# Tuning a helical minibinder against a DUF2785 protein

The starting design is a 72-residue minibinder that lays its first and third helices against a DUF2785 domain-containing protein from *Weissella paramesenteroides*.

Target sequence: MENDYRGFVTNKGWAHAIAHGSDFLGSSLSHTKFHLTNVSELFITLKKVINRLETPFIDEEESRLASAFKLGVQAENISVEDFIKGIQYIDKELWMQYDATKLNTCYRLHTWTLILHHWLIFFSNDSEIKSIVELKLNHYYQKMGYNF

Starting design: SMERLVKIFIDAADYQLSVDPDSKEAKEMKRRAQNMLKIVIANREKGLPEDVEENILKELREIAFKLLKMMF

A model of the two together, with the target as the first chain:
């Protein structure tokens, strides 16, 4: 049972995979001529990353993932329309699986809210993105009983 | 720059090979990116012709999601 941990122990673990993948994604999407042919695949990929969570992230994976997408939007390699659709897709999927008795579904929602908070700050000057991010965060607070 | 973009793909393939040294897919993607880098370097002084640049971008797009899926 050592092969998975051996790979992770040599700085090749899950946290390092996310760091390298986020760096690859953000750095490549920062090139203004590099447009991906199917942007929805990025959001499917992000959802899959979140869905692998069995325990909370401990190595700033949320900020790394959020930053990669920020760079893509800022370089106009991810349109605002596609970004908003991606947010709606992931939010719907994570809430559909939510079960208060299953800790991993709670960790996934928590991780998602941390990503959304990064985007709230990153996109404070984009009223469309800000509006959808605030809507999803407010929905989370209402559902979890943190109403203001 | 194109040189920096192609190097990003080589680094991603190298990371994947450090995780799975026997990955035929990562080896092939590294080889393709290394060939693209040679072309970019050979054109440093005069600049990369537009049609060559577009072919490199097309090839990078083809392998981008394969690398992301392997890394994530």
């Amino acid at each position: 049972m050592e092969n998975d941990y051996r790979g992770f122990v040599t700085n090749k673990g899950w946290a390092h995979a996310i760091a390298h993948g986020s760096d690859f994604l953000g750095s490549s999407l920062s090139h203004t001529k590099f447009h991906l042919t199917n942007v929805s695949e990025l959001f499917i990929t992000l959802k899959k990353v979140i869905n692998r969570l069995e325990t909370p992230f401990i190595d700033e994976e949320e900020s790394r993932l959020a930053s990669a997408f920020k760079l893509g939007v800022q370089a106009e390699n991810i349109s605002v329309e596609d970004f908003i659709k991606g947010i709606q897709y992931i939010d719907k999927e994570l809430w559909m699986q939510y079960d208060a008795t299953k800790l991993n579904t709670c960790y996934r929602l928590h991780t998602w809210t941390l990503i959304l908070h990064h985007w709230l700050i990153f996109f404070s000057n984009d009223s469309e993105i800000k509006s959808i991010v605030e809507l999803k965060l407010n929905h989370y607070y209402q559902k979890m009983g943190y109403n203001f | 720059s194109m040189e920096r973009l192609v190097k990003i793909f080589i680094d991603a393939a190298d990371y994947q090979l450090s995780v799975d040294p026997d990955s035929k897919e990562a080896k092939e993607m590294k080889r393709r990116a290394q060939n693209m880098l040679k072309i970019v370097i050979a054109n440093r002084e005069k600049g990369l012709p537009e049609d060559v640049e577009e072919n490199i971008l097309k090839e990078l797009r083809e392998i981008a999601f394969k690398l992301l899926k392997m890394m994530f």

Both helices press on target F24, in a helix, and target F34, in a loop. The binder's last residue, F72, rests among target I18, G21, T45, V49 and L65. Every structure and binding outcome here comes from a computed prediction, not a measurement.

## 1. F9H

Binder F9, in helix 1, touches target F24 and F34. With histidine there, the mutant is predicted to bind better and becomes the running best. H9 keeps both partners, while helix 3 gains some contacts and loses others, so the cause is unclear.

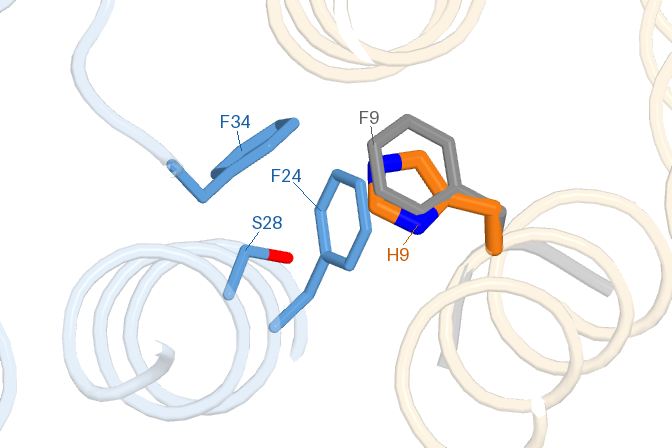
F9H beside target F24, S28 and F34, with the old side chain gray, the new one orange and target residues blue. Each close-up shows one of several predicted models, with close polar atoms joined by dashes; the description keeps to bonds found in a majority of the models.

## 2. H9N, R61Q, F65Y

Binder H9 touches target F24 and F34. In helix 3, R61 hydrogen-bonds to the backbone of target K33 and H35, and F65 meets target L36 and E41. Predicted affinity decreases sharply, and no reliable binding mode emerges. The shorter glutamine may miss the loop backbone, but any of the changes could be responsible.

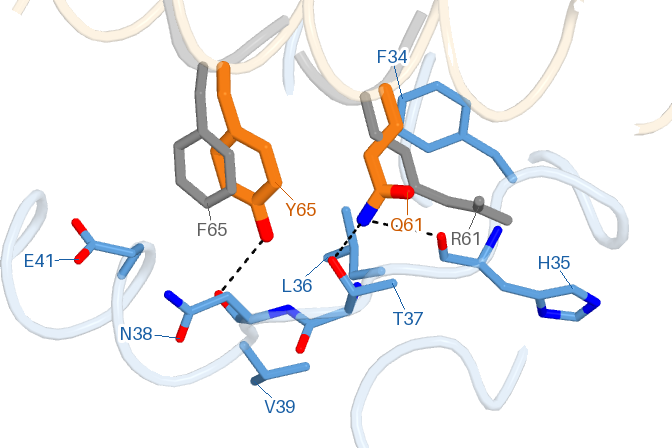
R61Q and F65Y near target F34, H35, L36 and E41.

## 3. L5N

Binder L5, in helix 1, nestles against target S28, H31 and F34. Asparagine is computed to be strongly unfavorable, leaving the binder's placement uncertain. The two side chains are similar in size, so this spot probably needs leucine's nonpolar surface.

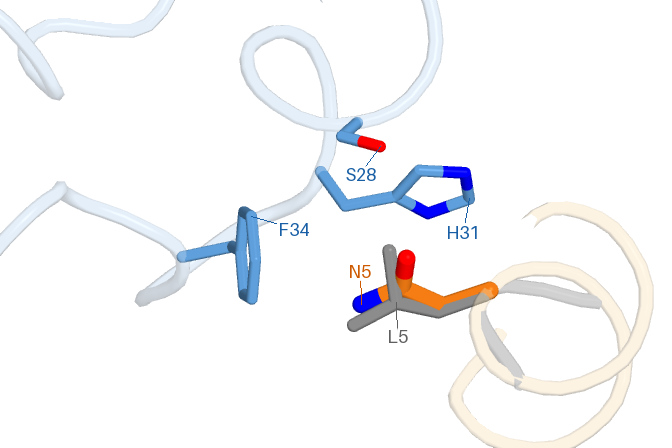
L5N, laid onto the earlier design's pose, with target S28, H31 and F34.

## 4. I8M

Binder I8, in helix 1, contacts target F24 and S27. Methionine is predicted to weaken binding. It keeps only the S27 contact, suggesting that branched isoleucine fits the F24 ring better than a flexible chain does.

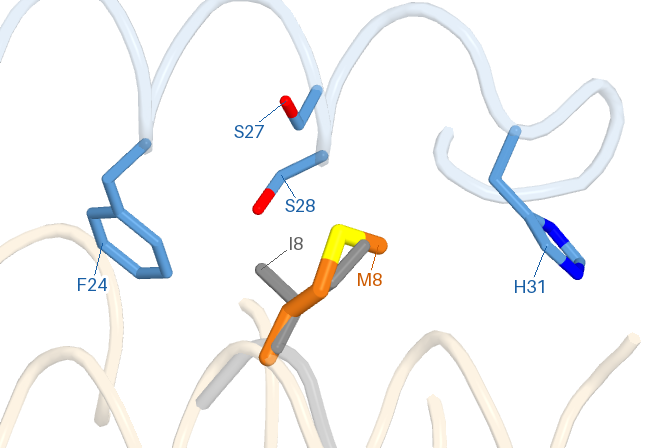
I8M beside target F24, S27, S28 and H31.

## 5. R4L, F65S, L67V

Binder R4, in helix 1, hydrogen-bonds to target H31. On helix 3, F65 meets target L36 and E41, and L67 meets target F24. This mutant is predicted to bind worse. V67 still reaches F24, but L4 and S65 make no lasting contact and binder L68 slips off target G21 and F24. These losses probably add up.

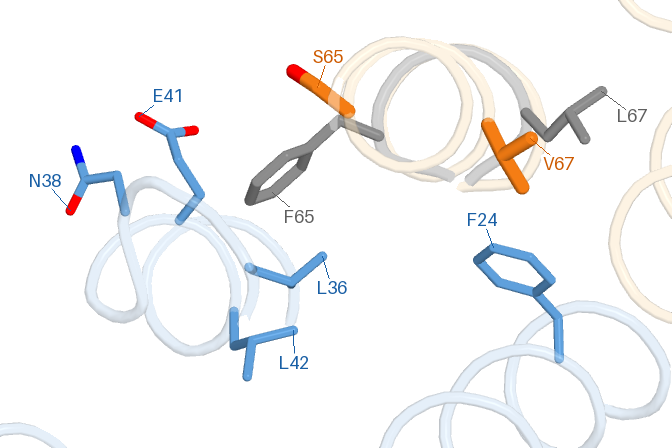
F65S and L67V with target F24, L36, E41 and L42.

## 6. R61A, F72G

Binder R61 holds the target's loop backbone, while F72 fills the hollow around target I18, T45 and V49. Removing both side chains is predicted to weaken binding greatly, and the complex cannot be modelled with confidence. The binder likely loses anchors at separate sites, though their shares are unknown.

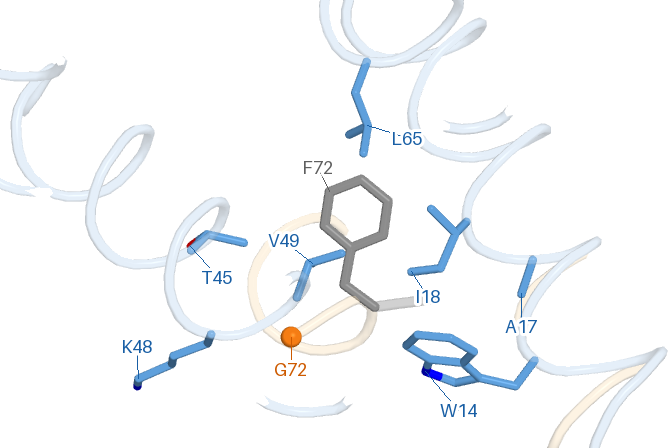
F72G amid target W14, I18, T45, V49 and L65.

## 7. E59Q, A64V

Both positions lie in binder helix 3, where E59 has no stable partner and A64 touches target F24. Predicted affinity increases, and both changes join the running best. V64 spans target F24 and F34, and binder M71 regains target H20 and G21. Since Q59 stays unengaged, valine's added nonpolar bulk is the likelier cause, though it is not tested alone.

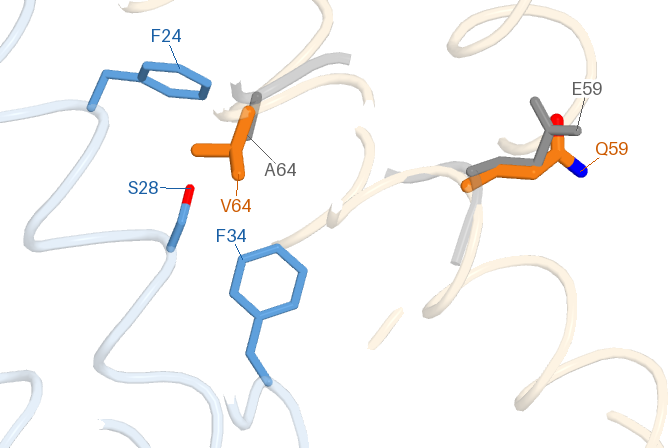
A64V and E59Q with target F24, S28 and F34.

## 8. Y15D, L60Y, L68Y

Binder Y15, in helix 1, lies on target A17 and H20 and hydrogen-bonds to the A17 backbone. In helix 3, L60 touches target F34, and L68 touches target G21, F24 and L25. The combination is computed to be highly unfavorable, with no dependable docking. Losing the ring at 15 or crowding either leucine site could explain it.

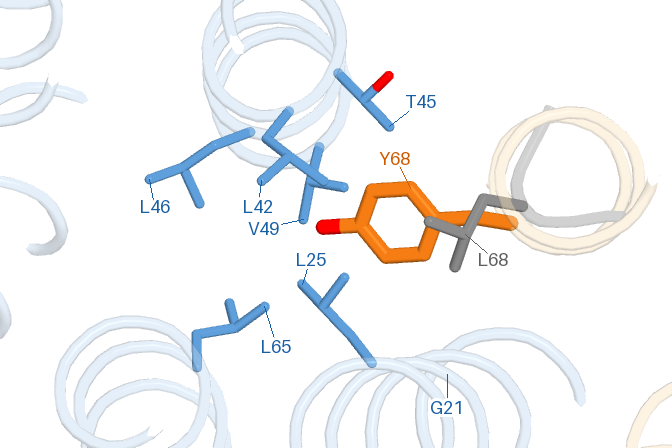
L68Y among target G21, L25, L42 and T45.

## 9. L60N, R61S

Binder L60 and R61 both lean on target F34, and R61 also bonds to the neighboring backbone. The mutant is predicted to bind far worse and finds no convincing position on the target. Short polar side chains probably cannot cover F34 or reach the loop.

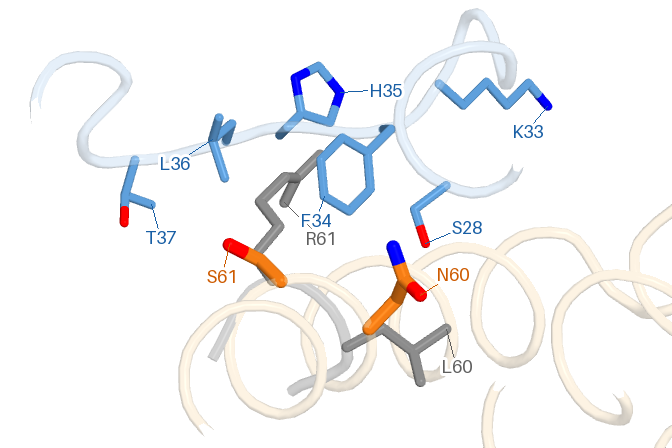
R61S and L60N near target K33, F34, H35 and L36.

## 10. E62K

Binder E62, in helix 3, makes no persistent contact with the target. Reversing its charge leaves predicted affinity about the same, and the running best keeps E62. Lysine finds no partner either, which likely explains the indifference.

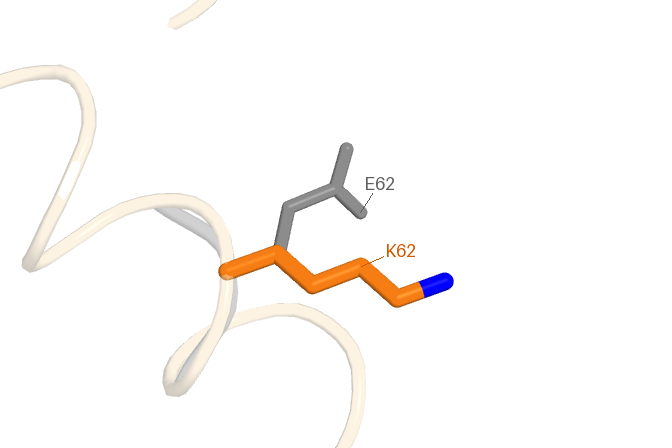
E62K, with no target residue close enough to draw.

## 11. V64L, F65I, M71F

Along binder helix 3, V64 touches target F24 and F34; F65 touches target L36, E41 and L42; and M71 touches target H20 and G21. Together the changes are predicted to strengthen binding, and all enter the running best.

L64 now reaches target F24, L25 and L36, I65 keeps E41 and L42, and F71 adds F24. Fuller nonpolar packing around F24 is a plausible reason, although no single change can take the credit.

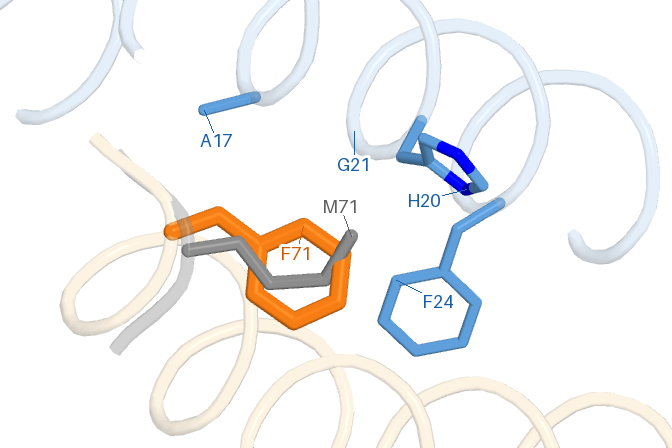
M71F beside target A17, H20, G21 and F24.

## 12. I65M, F71M

Binder I65 rests on target E41 and L42, and F71 on target H20, G21 and F24. The pair is computed to be roughly neutral and is not carried forward. M65 keeps both partners, whereas M71 retains only F24. New contacts, including binder K69 with target E41, may offset the losses.

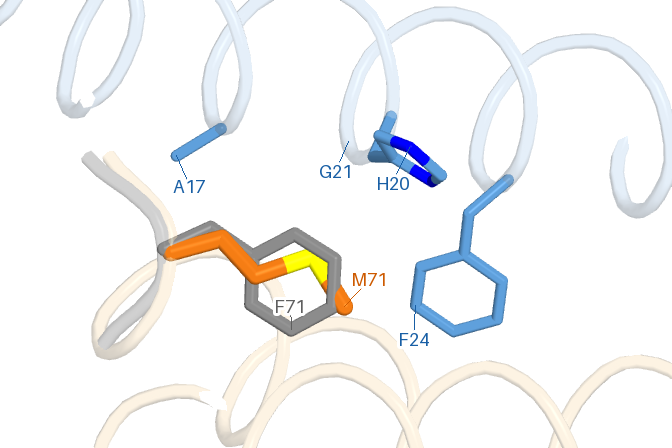
F71M beside target A17, H20, G21 and F24.

## 13. M2N, L68W, F71M

Binder M2, in helix 1, grazes target H31. L68 sits on target G21, F24 and L25, and F71 on target H20, G21 and F24. Predicted binding is essentially unchanged, so the running best stands.

N2 hydrogen-bonds to target H31. W68 gives up F24 but extends to target L42, T45 and F69, bonding to the L42 backbone, while M71 keeps only F24. There appears to be room for a large ring at 68, with gains and losses perhaps cancelling.

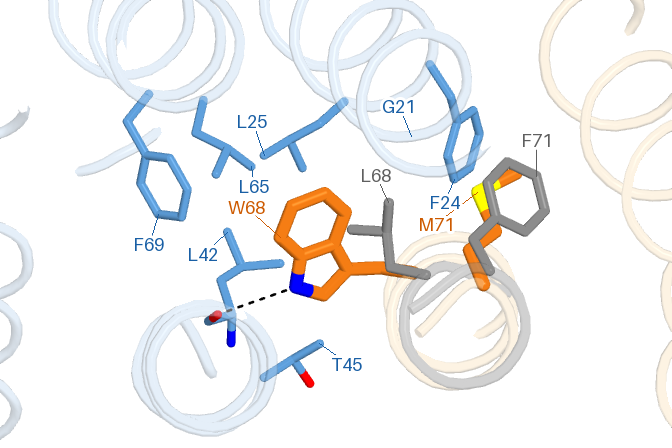
L68W and F71M with target G21, F24, L25, L42, T45 and F69.

## 14. H9N, F71N

Binder H9 contacts target F24 and F34, and F71 covers target H20, G21 and F24. Predicted affinity decreases steeply, without a trustworthy model of the complex. Stripping two rings from around F24 is a likely cause. Mutant 2 also carries H9N, but neither mutant isolates it.

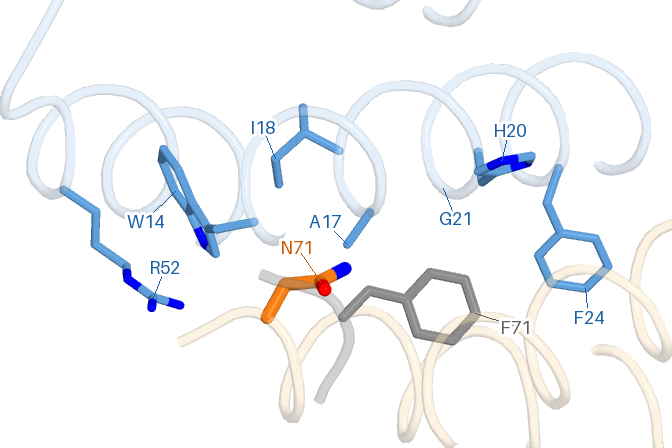
F71N near target A17, H20, G21 and F24.

## 15. I8Q, Y15W, L68Q

Binder I8 meets target F24 and S27; Y15 meets target A17 and H20; and L68 meets target G21, F24 and L25. The mutant is predicted to bind much worse. W15 keeps its partners, but Q8 loses F24, and Q68 only brushes target L42 and T45. The polar glutamines are the likelier culprits on this nonpolar surface.

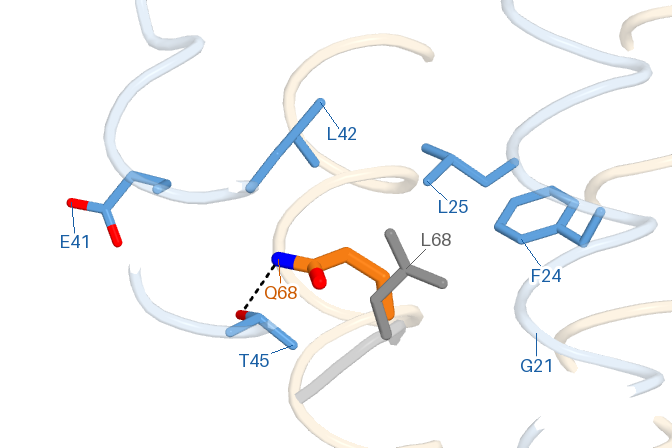
L68Q among target G21, F24, L25, L42 and T45.

## 16. L57R, L67K

In binder helix 3, L57 touches target F34 and L67 touches target F24. These changes are computed to be very unfavorable, and the binding mode becomes uncertain. Burying charge against either phenylalanine probably costs hydration as well as leucine's packing.

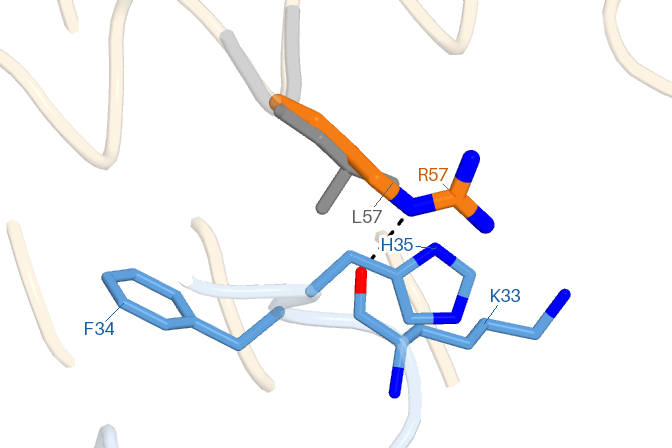
L57R beside target K33, F34 and H35.

## 17. E62S, F72E

Binder E62 skims target N38, while F72 sits among target W14, I18, G21, T45 and V49. The pair is predicted to weaken binding severely. S62 has no regular partner. E72 hydrogen-bonds to target T45 and forms a salt bridge with target K48, but loses the ring's other packing partners. Since position 62 tolerates lysine, the lost ring is the likely cause.

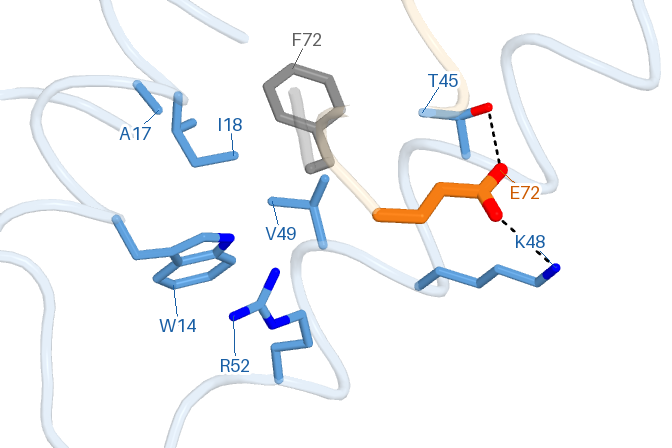
F72E amid target W14, I18, T45, K48, V49 and R52.

## The overall best design

Mutant 11 is the overall best. It carries F9H, E59Q, A64L, F65I and M71F, and is predicted to bind far better than the starting design.

Final sequence: SMERLVKIHIDAADYQLSVDPDSKEAKEMKRRAQNMLKIVIANREKGLPEDVEENILKQLREILIKLLKMFF

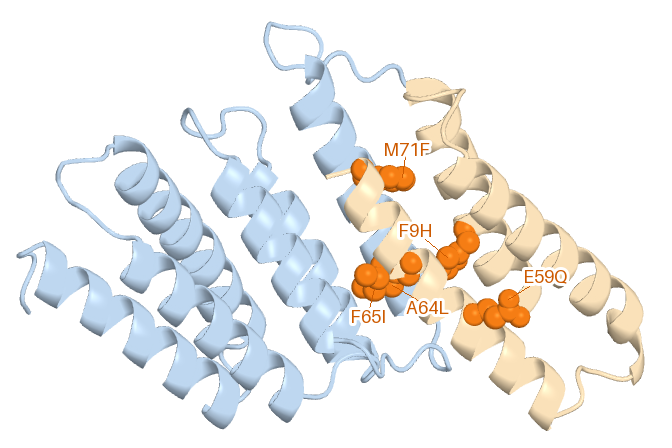
The final complex, with the target pale blue, the binder pale orange and side chains that differ from the start as orange spheres.

## What this target wants

The predictions favor a largely nonpolar cover over target F24 and F34, supplied by binder L5, I8, H9 and A12 in helix 1 and L57, L60, L64, L67, L68 and F71 in helix 3. Single changes support leucine at 5, isoleucine at 8 and histidine at 9.

Evidence for the other interface positions comes from combined changes. On the binder, it favors an aliphatic side chain larger than alanine at 64, arginine at 61 to hold the target's loop backbone, and phenylalanine at 72 to fill the hollow by target I18 and V49. Binder positions 65, 68 and 71 accept more than one bulky nonpolar residue, and position 62 accepts either charge.

The predictions argue against shrinking these anchors or placing charged or small polar residues in the nonpolar face, even where they offer a new hydrogen bond or salt bridge.